Reshaping a nanobody against a phage N-6-adenine-methyltransferase

Target, phage N-6-adenine-methyltransferase: MQGKRERYWLTPPELYNTLDAEFHFDFDPCPHPQPEGFNSLTIPWGNMNYCNPPFRKTDGNTVGPTAFVRKAIEEQKNGNSTVLIIPAQSYINLLLEAGAELRPAGRTRFLEVDTREPLKGPSPTIIAILRGNE

Starting nanobody (VHH): DVQLVESGGGLVQAGGSLGLSCAASGTISRINLMGWYRQAPGKQREMVATSGPSGSAYYADSAKGRFTISRDNAKNTVYLQMNSLKPEDTAVYYCNYYRTTGSEPSEDYWGQGTQVTVSS

Backbone model:
Amino acid sequence: MQGKRERYWLTPPELYNTLDAEFHFDFDPCPHPQPEGFNSLTIPWGNMNYCNPPFRKTDGNTVGPTAFVRKAIEEQKNGNSTVLIIPAQSYINLLLEAGAELRPAGRTRFLEVDTREPLKGPSPTIIAILRGNE
Amino acid sequence: DVQLVESGGGLVQAGGSLGLSCAASGTISRINLMGWYRQAPGKQREMVATSGPSGSAYYADSAKGRFTISRDNAKNTVYLQMNSLKPEDTAVYYCNYYRTTGSEPSEDYWGQGTQVTVSS
């Protein structure tokens, strides 16, 4: 337990399934655990991406949410859509300038990846929808 | 869960070509990565190429320009075309299927491996 990188937070099944029913995701640039050699920042994404990035850098994770938000905007210019789960206090201007639709994440408690137990309090997150440009 | 069946390995002379295939069956997720890893004797297993469902591909530096990964999603099959083979490409090649749902930790599955031997 001690010495592991900072936790990824898993989307609760009801929230994830609701989003997936609407958007039909075909790529996850932030899988946890990350596969060996996988770096989604350097490859094209899918057509409808689900992106729940790590919320901060750690020793085992040298990138935070900013890199994934900027990559999603780059993918948007290539016609690829992304649904982002991001910290509520960050990226609002950047995402609105990119044309994102913003939604509240509600009173959702994200899950601790190792225990699958809900976090103790609501996460300060929003859902941002970047639809691919034609 | 997921079962993987590899084929296409064998012996080839340097400069030659081989095609590998790997079919996945069982509980197939919409979000997945399929790819090829290899392990030479006494070495750690290393990624060679990985592909997502929409056809995006990622290659190790050692494979770039010589190897091509492709997918047939209707058959849940991934292919690796290996050209300009070198003796240092000699290894057991393993198919990998990486499953995620976004609300659960990801899991991976491995094939049995197929031997590729490149003679000088």

Residues are numbered sequentially along each chain, without an antibody numbering scheme. All structures and outcomes are computed rather than measured, with each effect drawn from a comparison of predicted interfaces.

The site consists mostly of target loops. The binder's CDR1 lies along target residues His24 to Asp28 and reaches Asp20 and Phe38, while CDR2 sits by target Ile43 and Pro44. CDR3 covers the target's proline-rich stretch from Pro31 to Pro35 and extends to its Leu10, Pro13, Tyr16 and Arg116. The starting design serves as the current lead until a variant surpasses it.

1. The Ser103Ile and Pro105Leu changes in CDR3 seem to hurt predicted binding. In the current lead, Ser103 rests against the target's helical Pro13 and Tyr16, and Pro105 against its Leu10, Val113 and Arg116. The variant cannot be placed reliably, so its contacts are unknown. Larger side chains may crowd this patch, but neither replacement can be blamed alone.

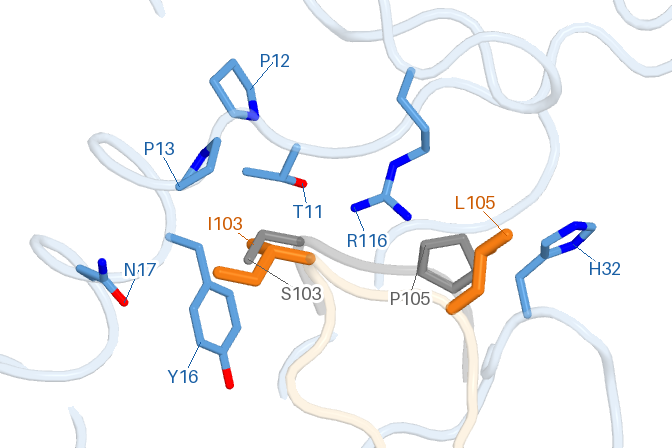
Ser103Ile and Pro105Leu, with old side chains in gray, new ones in orange, and target residues including Pro13, Tyr16 and Arg116 in blue. Here and below, any dashes link polar atoms that lie close in one sampled model; some don't hold up in repeat predictions, and the text doesn't count them.

2. Carrying Ser54Asp in CDR2 and Glu104Gln in CDR3, the modelled complex appears less stable than that of the current lead. Binder Ser54 only grazes target Asp26 and Trp45 to Asn47, while Glu104 lies against target Arg116. No dependable arrangement emerges for the variant. Placing a carboxylate near Asp26 and removing one near Arg116 could each carry an electrostatic cost.

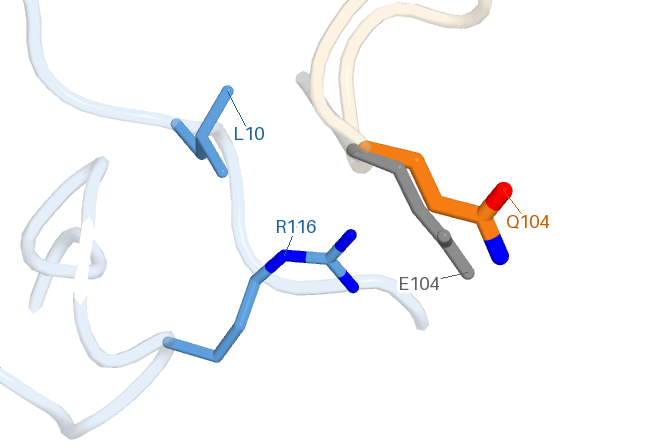
Glu104Gln beside target Leu10 and Arg116.

3. The Tyr58Val variant, altered in CDR2, is predicted to bind about as well as the current lead, and is not kept. Tyrosine contacts target Gly37 and Ile43; valine contacts Phe38 and Ile43. Elsewhere, binder Ile31 loses touch with target Asp28. A smaller nonpolar side chain apparently suffices at position 58.

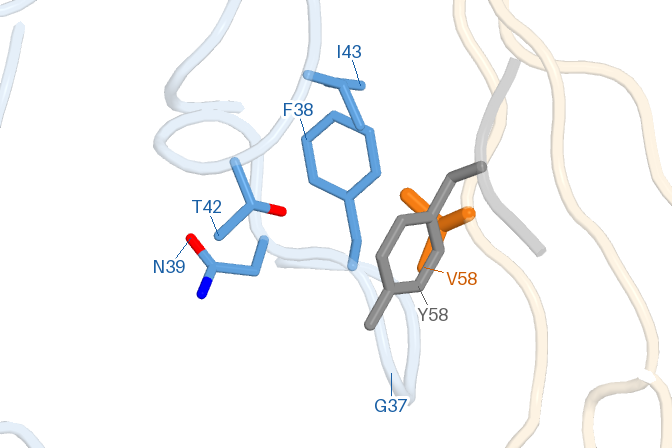
Tyr58Val with target Gly37, Phe38 and Ile43.

4. The binder bearing Ser56Leu and Pro105Gln is expected to stick to the target less well than the current lead. Ser56 in CDR2 touches target Pro44 and hydrogen-bonds to its backbone, which a leucine side chain cannot do. Glutamine gives up the ring that meets target Leu10, Val113 and Arg116. With the variant's placement uncertain, the cause remains open.

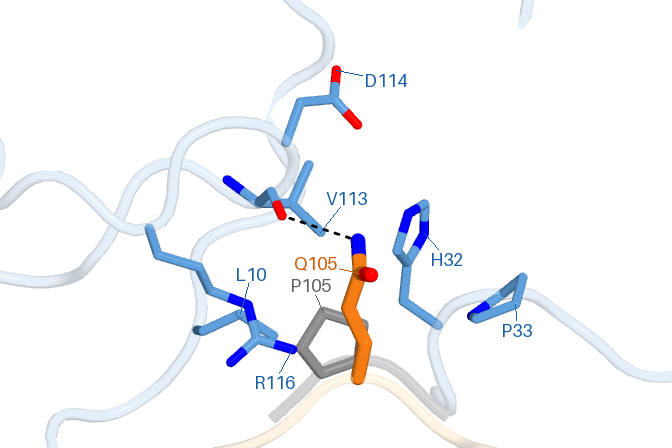
Pro105Gln near target Leu10, Val113 and Arg116.

5. Arg30Leu and Pro105Tyr on the binder send predicted binding far below that of the current lead. Arg30 in CDR1 forms a salt bridge with target Asp20, leans on His24 and hydrogen-bonds to the Phe25 backbone. Leucine's side chain supplies neither charge nor hydrogen bonds, and tyrosine is much bulkier than the proline beside target Leu10. Both could contribute, though there is no trustworthy structure to inspect.

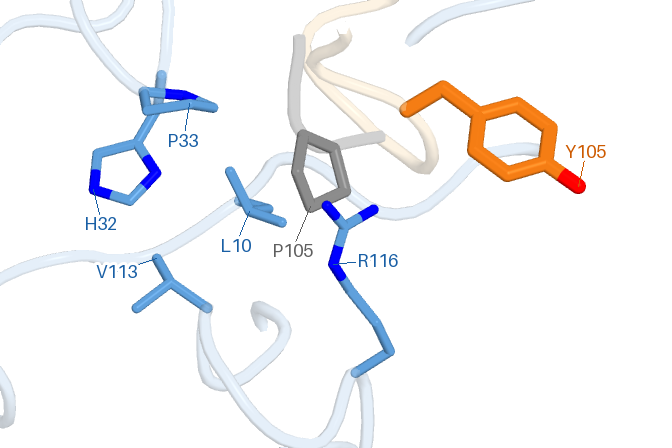
Pro105Tyr among target Leu10, His32, Val113 and Arg116.

6. The Thr101Trp and Glu104Trp changes in CDR3 seem to weaken computed binding. Thr101 merely brushes target Tyr16, and Glu104 meets target Arg116. Tryptophan can in principle stack against either partner, yet the variant finds no well-defined fit. Perhaps the loop cannot accommodate so much added bulk.

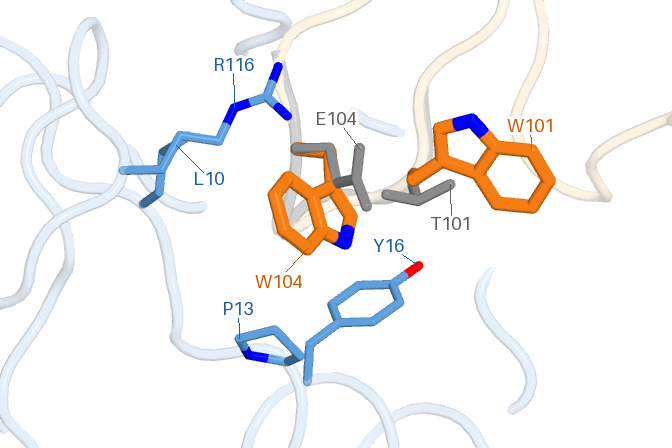
Thr101Trp and Glu104Trp with target Leu10, Pro13, Tyr16 and Arg116.

7. Carrying Tyr98Gly in CDR3, the predicted complex appears far less stable than that of the current lead. Tyrosine lies against target Pro31 and Pro35 and hydrogen-bonds to the Pro33 backbone. Aromatic faces pair well with proline rings. Glycine removes that surface and loosens the binder's backbone, which may explain why the variant has no clear position on the target.

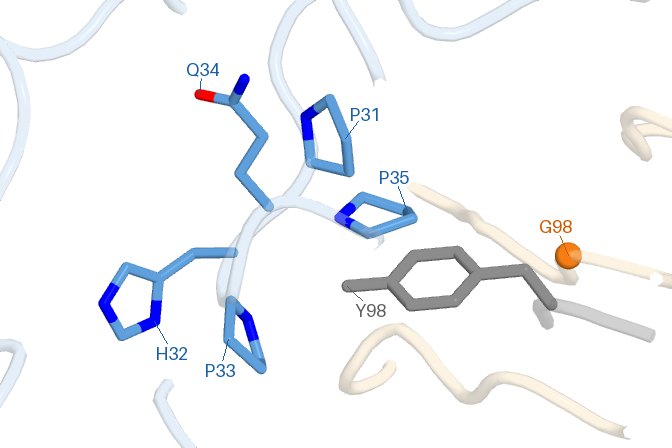
Tyr98Gly beside the target loop from Pro31 to Pro35.

8. The variant with Ile31Ala and Leu33Ile in CDR1 is predicted to bind far less avidly than the current lead. Binder Ile31 spans target Phe25 to Asp28, and Leu33 meets target Phe38. Alanine shortens one nonpolar side chain, while isoleucine moves the other's branch point. The new contacts are unresolved, but at least one position probably needs a close steric match.

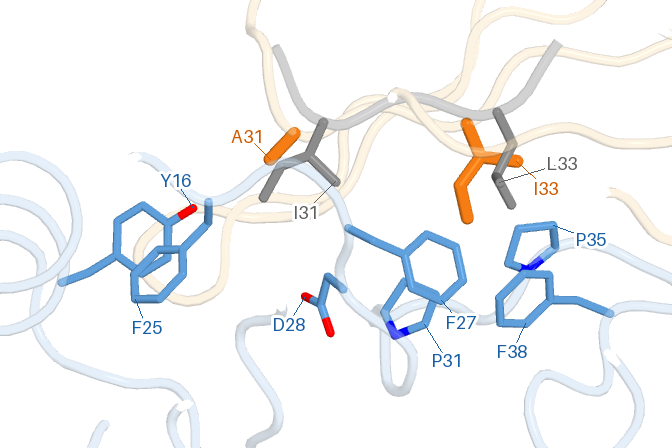
Ile31Ala and Leu33Ile with target Phe25, Phe27, Asp28 and Phe38.

9. The binder bearing Arg30Asn and Ser106Asp is expected to hold the target far more weakly than the current lead. Asparagine is neutral and cannot reproduce the salt bridge to target Asp20. Ser106 in CDR3 hydrogen-bonds to the backbone of target His32, and aspartate lacks its hydroxyl donor. Either loss may matter; the variant's geometry is too uncertain to tell.

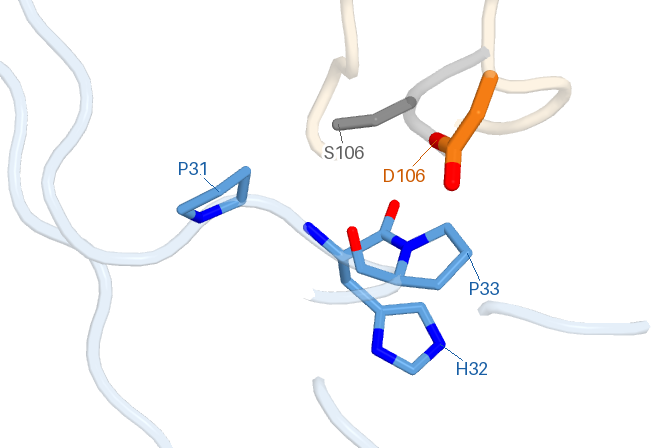
Ser106Asp, laid onto the earlier design's pose, with target Pro31, His32 and Pro33.

10. Arg30Met alone brings predicted binding down relative to the current lead. Methionine is long and flexible enough that it might still lie against target His24, but it cannot replace arginine's polar bonds to target Asp20 and Phe25. Although no reliable complex is obtained, this isolated replacement suggests that arginine's charged tip matters.

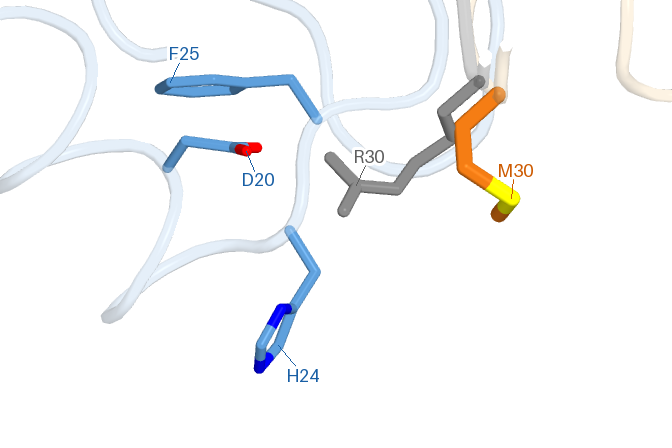
Arg30Met near target Asp20, His24 and Phe25.

11. The Ser56Ile and Pro105Glu changes together seem to do nothing to predicted binding, so the current lead stands. Isoleucine loses the hydrogen bond to target Pro44 but still touches it and reaches Phe27. Glutamate trades proline's packing for a salt bridge with target Arg116. Binder Met47 also gains a backbone hydrogen bond to target Glu36, and binder Thr100 meets target Pro31. Gains may offset losses, and proline is evidently not indispensable at 105.

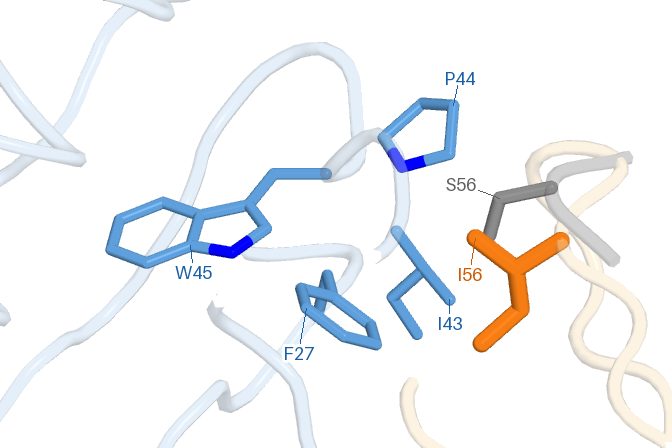
Ser56Ile with target Phe27, Ile43, Pro44 and Trp45.

12. Carrying Leu33Asn and Glu104His, the computed complex appears far less stable than that of the current lead. A polar amide replaces the leucine against target Phe38, and histidine removes the negative charge beside target Arg116. The variant's binding mode is unclear. As in variant 8, a large loss accompanies a change to Leu33, though neither variant isolates it.

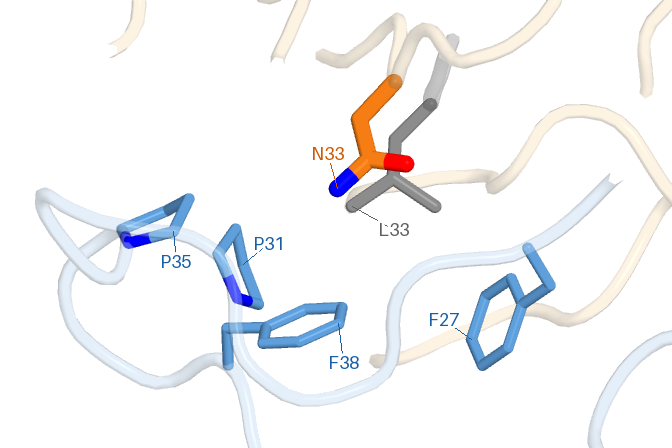
Leu33Asn among target Phe27, Pro31, Pro35 and Phe38.

13. The Tyr98Phe variant is predicted to bind more avidly than the current lead, and takes its place. Phenylalanine gives up the hydrogen bond to target Pro33, keeps Pro31 and Pro35, and adds contact with Gln34. Binder Ser106 now bonds to the target's Pro33 backbone, and framework Arg45 forms a salt bridge with target Glu36. Read alongside Tyr98Gly, this suggests that the ring matters and the hydroxyl is dispensable.

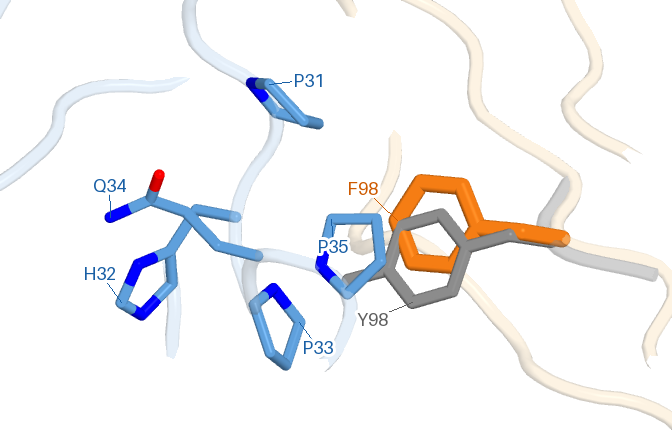
Tyr98Phe beside target residues Pro31 to Pro35.

14. The binder bearing Gly52Leu and Thr100Ser, added to Tyr98Phe, is expected to stick far better than the current lead, and both replacements are kept. Gly52 in CDR2 has no lasting target contact, whereas leucine reaches target Phe27 and Trp45, plausibly filling a hydrophobic gap. In CDR3, position 100 exchanges contact with target Pro31 for a hydrogen bond to Asp28. Binder Ser54 settles against target Gly46, while Ser56 loses a hydrogen bond to the target's Trp45 backbone. The credit belongs to the pair, since neither is tested alone.

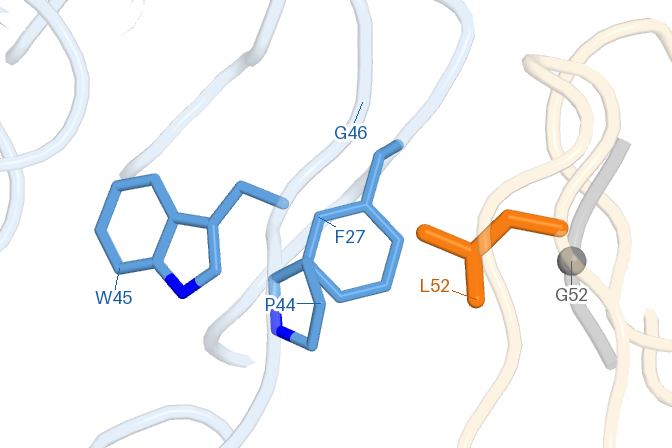
Gly52Leu with target Phe27, Pro44, Trp45 and Gly46.

15. Pro53Arg and Glu104Gln on the binder leave predicted binding about level with the current lead, and are not adopted. In CDR2, arginine turns proline's glancing contact with target Asp26 into packing, though without a salt bridge. Glu104 only skims target Leu10 and Arg116 in the current lead, whereas glutamine hydrogen-bonds to Arg116. Binder Ser54 loses its contact with target Gly46, perhaps offsetting these gains.

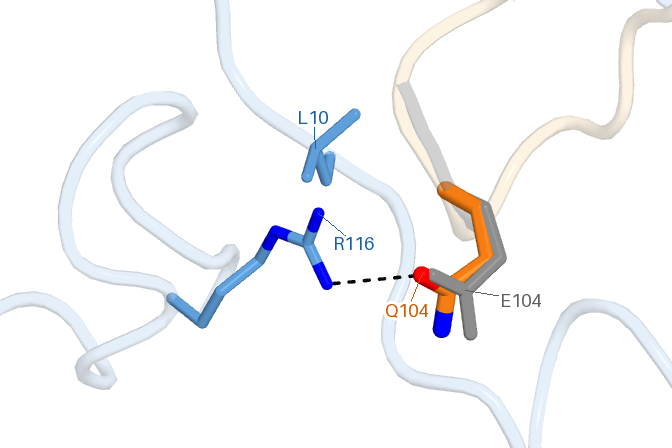
Glu104Gln with target Leu10 and Arg116.

The best design overall is variant 14, which carries Gly52Leu, Tyr98Phe and Thr100Ser. Its interface is modelled with confidence, and its predicted binding is far better than that of the start.

Final sequence: DVQLVESGGGLVQAGGSLGLSCAASGTISRINLMGWYRQAPGKQREMVATSLPSGSAYYADSAKGRFTISRDNAKNTVYLQMNSLKPEDTAVYYCNYFRSTGSEPSEDYWGQGTQVTVSS

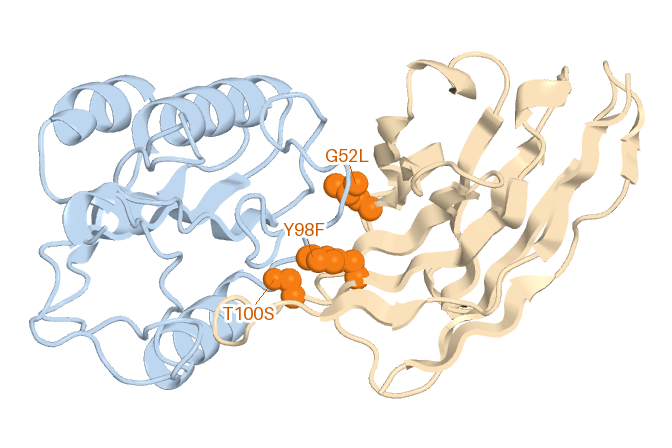
The whole final complex, with the target in pale blue, the binder in pale orange and side chains that differ from the start as orange spheres.

For this target, the predictions favor well-fitted nonpolar side chains surrounded by polar anchors. The nonpolar set is binder Phe98 against the target's proline-rich loop, Ile31 along target Phe25 to Asp28, and Leu33 and Leu52 on the aromatic patch of target Phe27, Phe38 and Trp45. Around these, they favor arginine at binder position 30 for target Asp20, framework Tyr37 and Arg45 for target Glu36, and small hydroxyl side chains at 100 and 106 for target Asp28 and the His32 and Pro33 backbone. The evidence is most direct for positions 30 and 98; the rest relies on paired replacements or modelled contacts.

Binder position 58 tolerates valine, and positions 53, 56, 104 and 105 accept certain paired replacements without net gain. The predictions argue against removing the charge at 30 or the ring at 98 and, less certainly, against shrinking Ile31, reshaping Leu33 or making it polar, placing aspartate at 54 or 106, or loading positions 101 to 105 with bulky hydrophobic side chains.